The target is the Double-GTPase 2 domain-containing protein from Streptomyces.

Target sequence: MDQVLPDERPRQRVRCPSCLQDLQFDERQLFLPDPRTNDLAPWDPGSEPNSMRRQDQLNRAFLKCPNDKAQPHFLPVPYLMFGRPLTIAFVGQSGTGKTHLLAAMMAEIGRGGLDSLGIRSRSVNTSQHHAFLARAVNQLEAGRVLPATRPTDFVEFTDALLITVNGETRPVAFFDIAGESLHLPGTVTEFLLGVDALIFVVDALRALRLRQLTLAREVAGVPPQSAGTADPTFTAVLDRLPREDGLCNVPTAIVLNKCDVLRFEPPIDHWLREESRPKAAPEPSEVFRESQDVYAFLTHHQATPWLRPFMECRRCTLHFVSATGMSPAVLPSANGSSGSAASATAFAGGIRPRRVLGPLLSVFQMWGLLHAHVPAPRLREV

Starting binder: MYPKYLRKKGDYSGLSEEEWIEIMAEFRVRNIETGLFSEPKEITEEEREAIKEELRKELFEDD

Structure prediction before any mutation:
């Protein structure tokens, strides 16, 4: 009789990506999609005697979360099968390009961007991954601007991958924090107490007061920045992080996004060269040098309020990134119908992402997954 | 004035060479003391001055 992997091991506490509350694996709450209707139907793994078929079914199965019975929600079973999921939250207000960055990152992973780095990845659930590809990645790769983020003042789960490095597999879950509201719910605060990494996304158009960006800001509809202020979402998150000796121990990265608007400005012209894929995991010295250059660049342009995550987190790397490689443009109306198509915006000629995996790889290094010389990060006890 | 490998003609920041050395030393000391890429280590004032001298050579002195 073949064993179900979750039944062999002590249950670790896992936070539901939908409701952010703790849950435990329960074999009686397993569901499979009906092949005809795609509706979830209860399923008993003991009803399938063939171990290979049963494992295939488990990889496609869902666990019904026992919390919040008024609004049922479901987790893919592989999310629970490989130990506690590691959580990465992207932080920044609407319009900073967080959704574009997540989509471009997932697209690069899907094209094998991690394979040559000794990192294997696969979807936690093929159907959920394909749904994310359809709503975000495929739209972005077709040159469409993704809808403006309409966050509900909550953490939003985006997608999860099974990441294998050096024979160890862990689920990695990606979340988008919508923090324009100063009054975050208690479940968001509890999520932040347990988050495994944070990626703070800085919009170059908002952070930098360069005259050469004036037109780009106007086209993008970016309001003038107040002197000495940074993203209020950064404040909301940083103020709620746990601290030891005055510093947060959560691995952190700062991403200067939309760097394409400054692609000829040093040091950005160096870092955004079209040589795009590393053939090996970045050396720690390369990550250090990029971080130093971002720090110097922001300091040079008097954007130090955007460095709060570096000042307040014990481990923080900094990265030059362009999720799309270009700004969106208003396309000429090319139609026989009026009005509604006249103001369409798109990425003319298709997107050209630059360095979108750098922040993720830095987080993996700080977690101790990629480099033997990096001290083990201070993850929560397993 | 940017560090050597980032410079263009002209001074873009209004910061002096010594101001740049202080800023970059703070970055390096912070990374060493937090242990981002190594074992954490508290930096003495003597070690801080050595870091500043390394930065001066690396960033501003001609080869």
């Amino acid at each position: 009789m073949d064993q179900v992997l979750p039944d062999e091991r002590p249950r670790q506490r896992v936070r539901c990506p939908s409701c952010l509350q703790d849950l435990q694996f329960d074999e009686r709450q397993l569901f499979l999609p009906d092949p005809r209707t795609n509706d979830l139907a209860p399923w008993d793994p003991g009803s399938e005697p063939n171990s290979m078929r049963r494992q295939d079914q488990l990889n496609r199965a869902f666990l019904k979360c026992p919390n919040d019975k008024a609004q049922p929600h479901f987790l893919p079973v592989p999310y629970l099968m490989f130990g506690r999921p590691l959580t990465i939250a992207f932080v920044g207000q609407s319009g900073t390009g967080k959704t574009h960055l997540l989509a471009a990152m997932m697209a690069e992973i899907g094209r094998g961007g991690l394979d040559s780095l000794g990192i294997r990845s696969r979807s936690v659930n093929t159907s959920q991954h394909h749904a994310f590809l359809a709503r975000a990645v495929n739209q972005l790769e077709a040159g469409r601007v993704l809808p403006a983020t309409r966050p509900t003042d909550f953490v939003e789960f985006t997608d999860a991958l099974l990441i294998t490095v050096n024979g160890e597999t862990r689920p990695v879950a990606f979340f988008d924090i919508a923090g324009e509201s100063l009054h975050l719910p208690g479940t968001v605060t509890e999520f932040l107490l347990g988050v495994d990494a944070l990626i703070f996304v800085v919009d170059a158009l908002r952070a930098l007061r360069l005259r050469q960006l004036t037109l780009a800001r106007e086209v993008a509809g970016v309001p003038p920045q107040s002197a000495g202020t940074a993203d209020p979402t950064f404040t909301a998150v940083l103020d709620r992080l746990p601290r030891e000796d005055g510093l947060c121990n959560v691995p952190t990265a700062i991403v200067l996004n939309k760097c394409d608007v400054l692609r000829f400005e040093p040091p950005i012209d160096h870092w955004l060269r079209e040589e795009s894929r590393p053939k090996a995991a970045p050396e720690p010295s390369e990550v250090f040098r990029e971080s130093q250059d971002v720090y110097a660049f922001l300091t040079h342009h008097q954007a130090t309020p955007w460095l709060r995550p570096f000042m307040e987190c014990r481990r923080c790397t900094l990265h030059f990134v362009s999720a799309t490689g270009m700004s969106p443009a208003v396309l000429p109306s090319a139609n026989g119908s009026s009005g509604s198509a006249a103001s369409a915006t798109a990425f003319a000629g298709g997107i050209r992402p630059r360095r979108v995996l750098g922040p993720l790889l830095s987080v993996f290094q700080m977690w101790g997954l990629l480099h033997a010389h990096v001290p083990a990060p201070r993850l929560r006890e397993v | 004035m940017y560090p050597k490998y980032l410079r263009k003609k002209g001074d873009y920041s209004g910061l002096s060479e010594e101001e740049w050395i202080e800023i970059m030393a703070e970055f390096r000391v912070r990374n060493i003391e937090t242990g981002l890429f190594s074992e954490p280590k508290e930096i003495t004032e003597e070690e801080r001055e050595a870091i500043k001298e390394e930065l001066r050579k690396e960033l501003f002195e001609d080869d």

All structures and binding effects here are computed, and would need experiments to confirm them.

## Candidate 1: positions 34 and 37

T34->Y + F37->W in the binder is predicted to weaken binding sharply. Originally, T34 hydrogen-bonds to the backbone of target R314, while loop residue F37 rests against target P284, V287 and F288. Both replacements add bulk and may crowd these sites, but the candidate cannot be placed reliably, so the cause is uncertain.

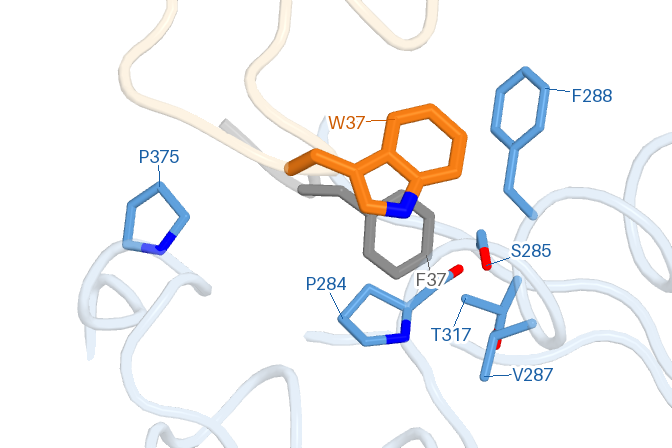
F37->W overlaid on the earlier pose near target P284, V287 and F288, with the old side chain gray, the new orange and target residues blue. Dashes in these pictures mark polar contacts in a single prediction; only those that persist from model to model count as bonds in the text.

## Candidate 2: positions 27 and 36

F27->I + L36->F ranks far worse. On the binder's second helix, F27 spans target F288, S291, Q292, Y295 and F310; loop residue L36 meets target R315, T317 and M366. Isoleucine may cover too little of the first patch, or phenylalanine overfill the second. No dependable pose emerges to distinguish these possibilities.

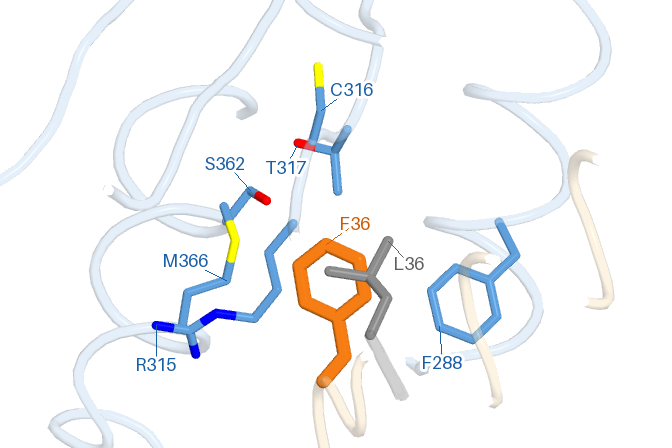
L36->F beside target R315, T317 and M366.

## Candidate 3: positions 23 and 30

I23->F + R30->W is expected to reduce affinity greatly. Binder I23 lies against target Y295 and T299, and binder R30 donates hydrogen bonds to the backbone of target F310 and M311. A rigid indole may substitute poorly for that flexible, charged donor, though the modelled complex is too uncertain to tell.

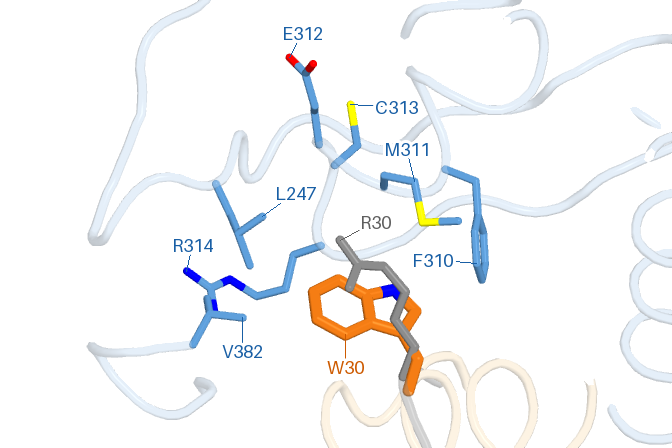
R30->W near target F310, M311 and R314.

## Candidate 4: positions 23 and 28

I23->A + R28->Y is predicted to strengthen binding, and becomes the working design. Binder R28 contacted target F288 and hydrogen-bonded to Q292. Tyrosine keeps F288, reaches L379 and hydrogen-bonds to the target backbone at R378 and L379, plausibly benefiting from a ring with a polar tip.

Binder A23 gives up isoleucine's packing, but its backbone hydrogen-bonds to target Y295. Binder S38 also gains a backbone hydrogen bond to target H373. Neither replacement can be credited alone.

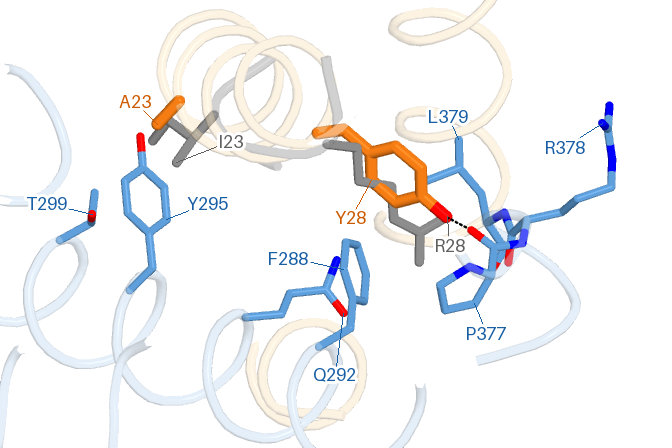
R28->Y and I23->A with target F288, Y295, T299 and L379.

## Candidate 5: positions 24 and 35

M24->V + G35->Q is predicted to diminish binding substantially. Binder M24 reaches from the second helix to target Y295 and A296, whereas the shorter valine only grazes Y295. Binder Q35 finds no lasting partner, and may restrict a loop that glycine left free to bend. Nearby, the binder's L36 loses target M366, and its S38 loses the bond to target H373.

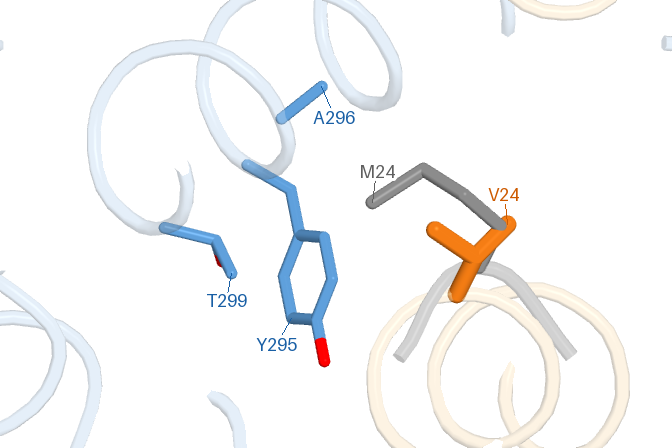
M24->V facing target Y295, A296 and T299.

## Candidate 6: positions 13 and 15

S13->H + L15->H ranks worse. In this binder loop, H13 keeps serine's backbone hydrogen bond to target Q302 and adds packing and a hydrogen bond with target H300. Binder H15, like leucine, only skims the surface around target T299. Farther away, binder L36 gains target T317 while binder S38 loses its bond to target H373. The contacts offer no clear explanation for the decline.

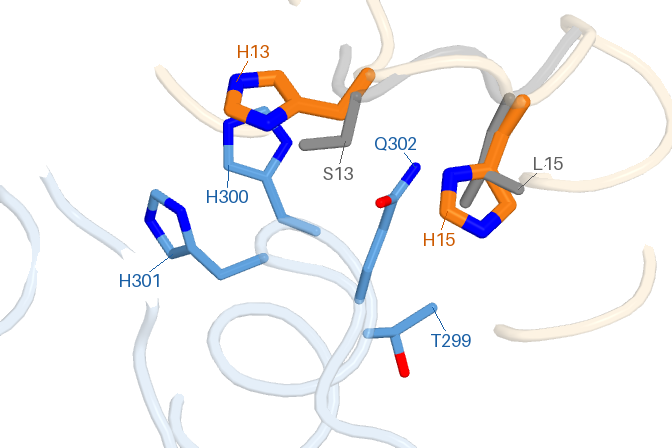
S13->H and L15->H near target T299, H300 and Q302.

## Candidate 7: positions 12 and 38

Y12->F + S38->G is expected to hurt binding badly. Binder Y12 leans on target H300, and the backbone of binder S38 hydrogen-bonds to target H373. Neither new residue holds a consistent contact. Glycine may loosen its loop, although the two effects are not separated here.

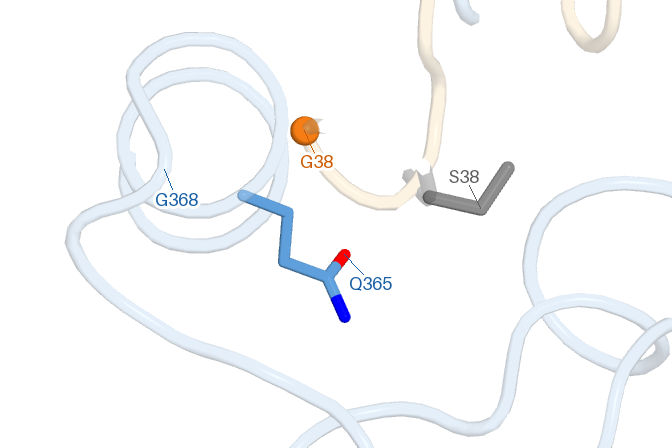
S38->G near target Q365 and G368, with the old binder overlaid on the new pose.

## Candidate 8: positions 13 and 15

With S13->Y + L15->I, predicted binding weakens markedly. Binder I15 sits more firmly on target T299 than leucine did, but binder Y13 merely brushes target H300 and Q302, without serine's backbone hydrogen bond. The bond from binder S38 to target H373 also disappears. Together with the histidine candidate, this suggests that a ring at position 13 offers little.

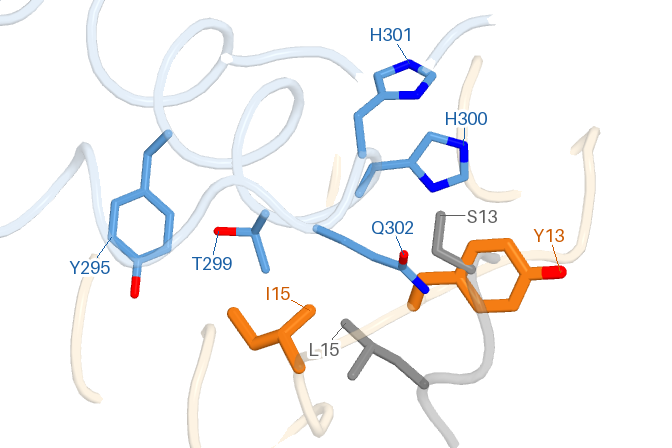
S13->Y and L15->I beside target T299, H300 and Q302.

## Candidate 9: positions 15 and 30

L15->K + R30->K is predicted to boost binding, and both replacements are carried forward. Binder K30 hydrogen-bonds to the target backbone at F310 and C313, where arginine engaged F310 and M311. Its compact ammonium group may suit these carbonyls well.

Binder K15 stays at the fringe of target T299, where a charged residue could be more comfortable in water than leucine. Meanwhile, binder L36 trades target M366 for T317, and binder F37 loses target F288.

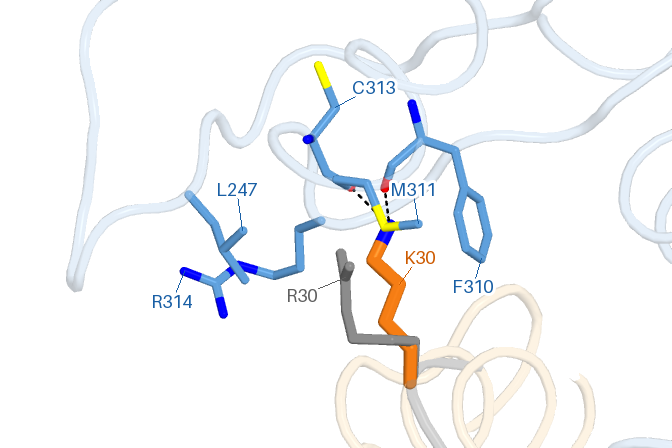
R30->K with target F310, M311 and C313.

## Candidate 10: positions 15 and 30

K15->Y + K30->I ranks much worse. Binder Y15 reaches target H300, and binder I30 contacts target Y295, F310 and M311. However, isoleucine's side chain cannot donate lysine's hydrogen bonds, a likely cost. The pose also shifts: the binder's Y2 leaves target P267, D293 and A296, while its Y5 engages target R289 and D293.

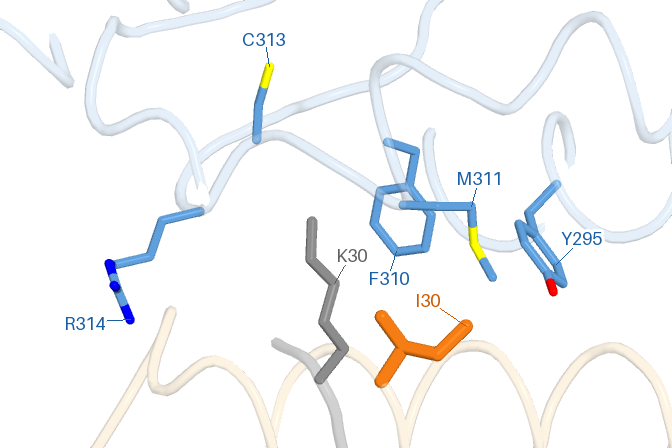
K30->I among target Y295, F310, M311 and C313.

## Candidate 11: positions 11 and 13

D11->E + S13->G leaves predicted binding about the same, and is not kept. Binder E11 loses aspartate's faint contact with target H300. Binder S13, which here touches H300 and hydrogen-bonds to its backbone, gives way to a glycine that bonds to H300 through its own backbone. These side chains appear to contribute little, though contacts gained by binder K15, K30 and L36 could mask a loss.

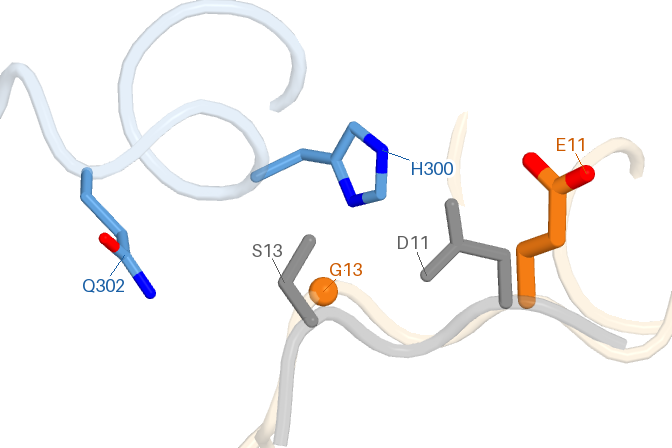
S13->G and D11->E near target H300 and Q302.

## Candidate 12: positions 27 and 38

F27->M + S38->F is expected to reduce affinity. Binder M27 keeps most of phenylalanine's partners but loses target F288, and binder Y28 swaps its hydrogen bond to target Q292 for one to the L379 backbone. Binder F38 spreads over target P284 and V374 through P377, well beyond serine's light touch. That added surface may not repay the loss of the central ring.

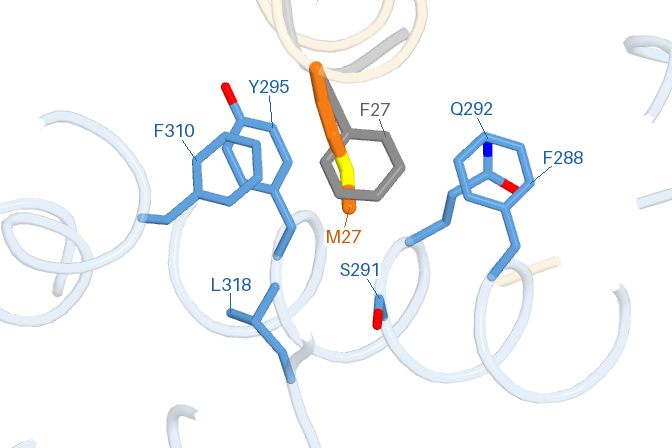
F27->M surrounded by target F288, Q292, Y295 and F310.

## Candidate 13: positions 12 and 23

Y12->F + A23->I is expected to enhance affinity, and gives the new working design. Binder I23 retains the backbone hydrogen bond to target Y295 and restores hydrophobic packing against Y295 and T299. Binder L36 also regains target M366. Binder F12 loses tyrosine's marginal contact with target H300, so isoleucine is the likelier contributor. The result also suggests that candidate 4 advanced despite its alanine, and that F12 alone may not explain candidate 7.

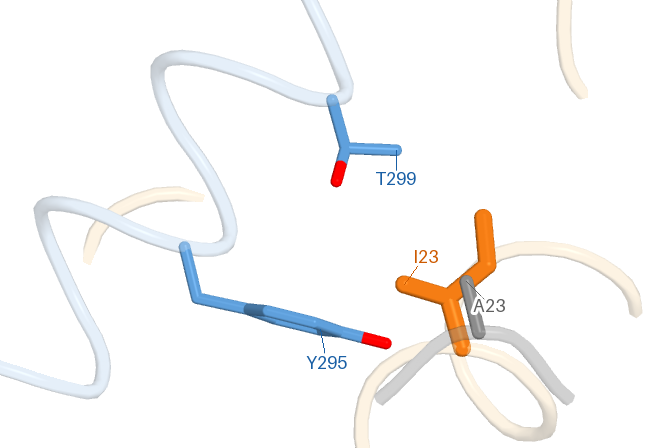
A23->I against target Y295 and T299.

## Candidate 14: positions 28 and 30

Y28->V + K30->R is predicted to weaken binding. Binder V28 retains target F288 but falls short of L379 and Q292, losing tyrosine's hydrogen bond to the latter. Binder R30 keeps lysine's backbone partners and adds target M311. Lost reach at position 28 is therefore a plausible cause, though arginine may share responsibility.

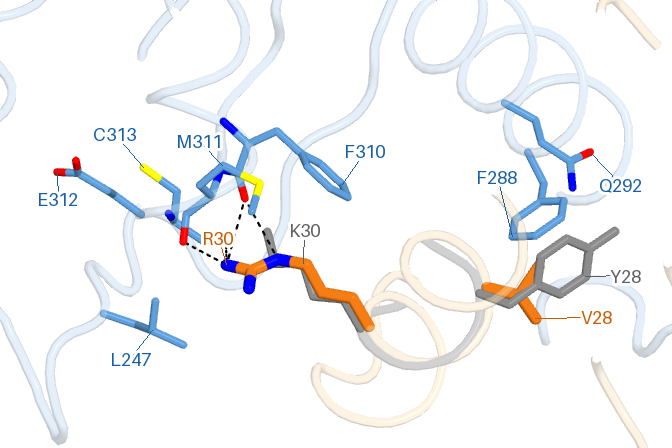
K30->R and Y28->V with target F288, Q292, F310 and M311.

## Candidate 15: positions 28 and 31

Y28->Q + N31->I ranks about level with the working design, which stays. Binder Q28 still reaches target F288 and L379 but loses Q292. Binder I31 adds target F310 to asparagine's contact with F288. This hydrophobic gain may offset the losses, which include binder I23's hydrogen bond to target Y295 and binder F37's contact with target T317.

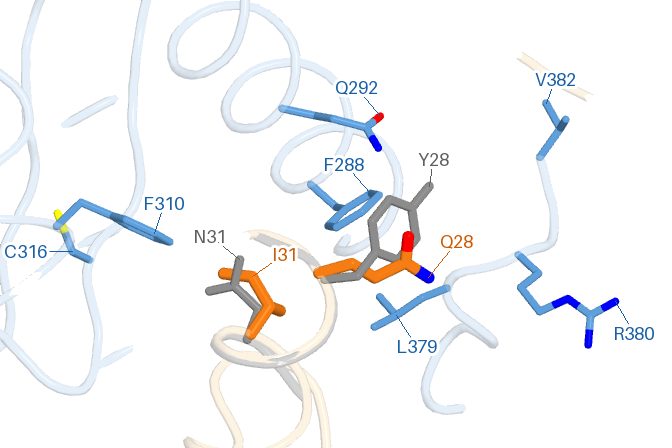
Y28->Q and N31->I near target F288, Q292, F310 and L379.

## What the predictions favor

Candidate 13 is the best overall, with a confidently modelled interface, and ranks far above the start. It carries Y12->F + L15->K + R28->Y + R30->K.

Final binder: MYPKYLRKKGDFSGKSEEEWIEIMAEFYVKNIETGLFSEPKEITEEEREAIKEELRKELFEDD

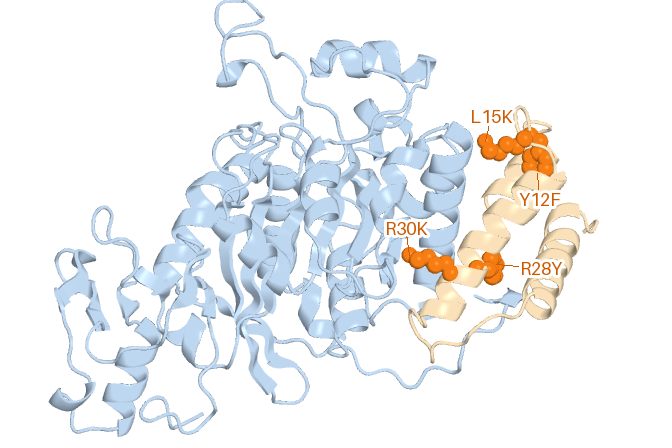
The final complex, with the target pale blue, the binder pale orange and side chains that differ from the start as orange spheres.

The predictions favor a hydrophobic binder helix along the target surface from F288 to H300: W20, I23, an unbranched M24 and an aromatic F27. Binder position 28 appears to need enough length to reach target L379, as tyrosine and glutamine do. Position 30 seems to want a flexible, positive donor for the target backbone near F310, with lysine in the best design.

Binder T34, L36 and F37 extend the interface across target R314, T317 and P284, respectively. The binder's Y2 covers target P266 through P267 and A296 through H301 in patches, while its I51 and E54 meet target L379. Binder positions 11 to 15 appear peripheral.

Although every replacement was tested in a pair, the predictions argue against shortening binder M24, removing the ring of F27, making position 30 hydrophobic, enlarging positions 34, 36 and 37, or putting rings at 13 and 15. Added contacts seem worthwhile chiefly when the central packing and backbone hydrogen bonds survive.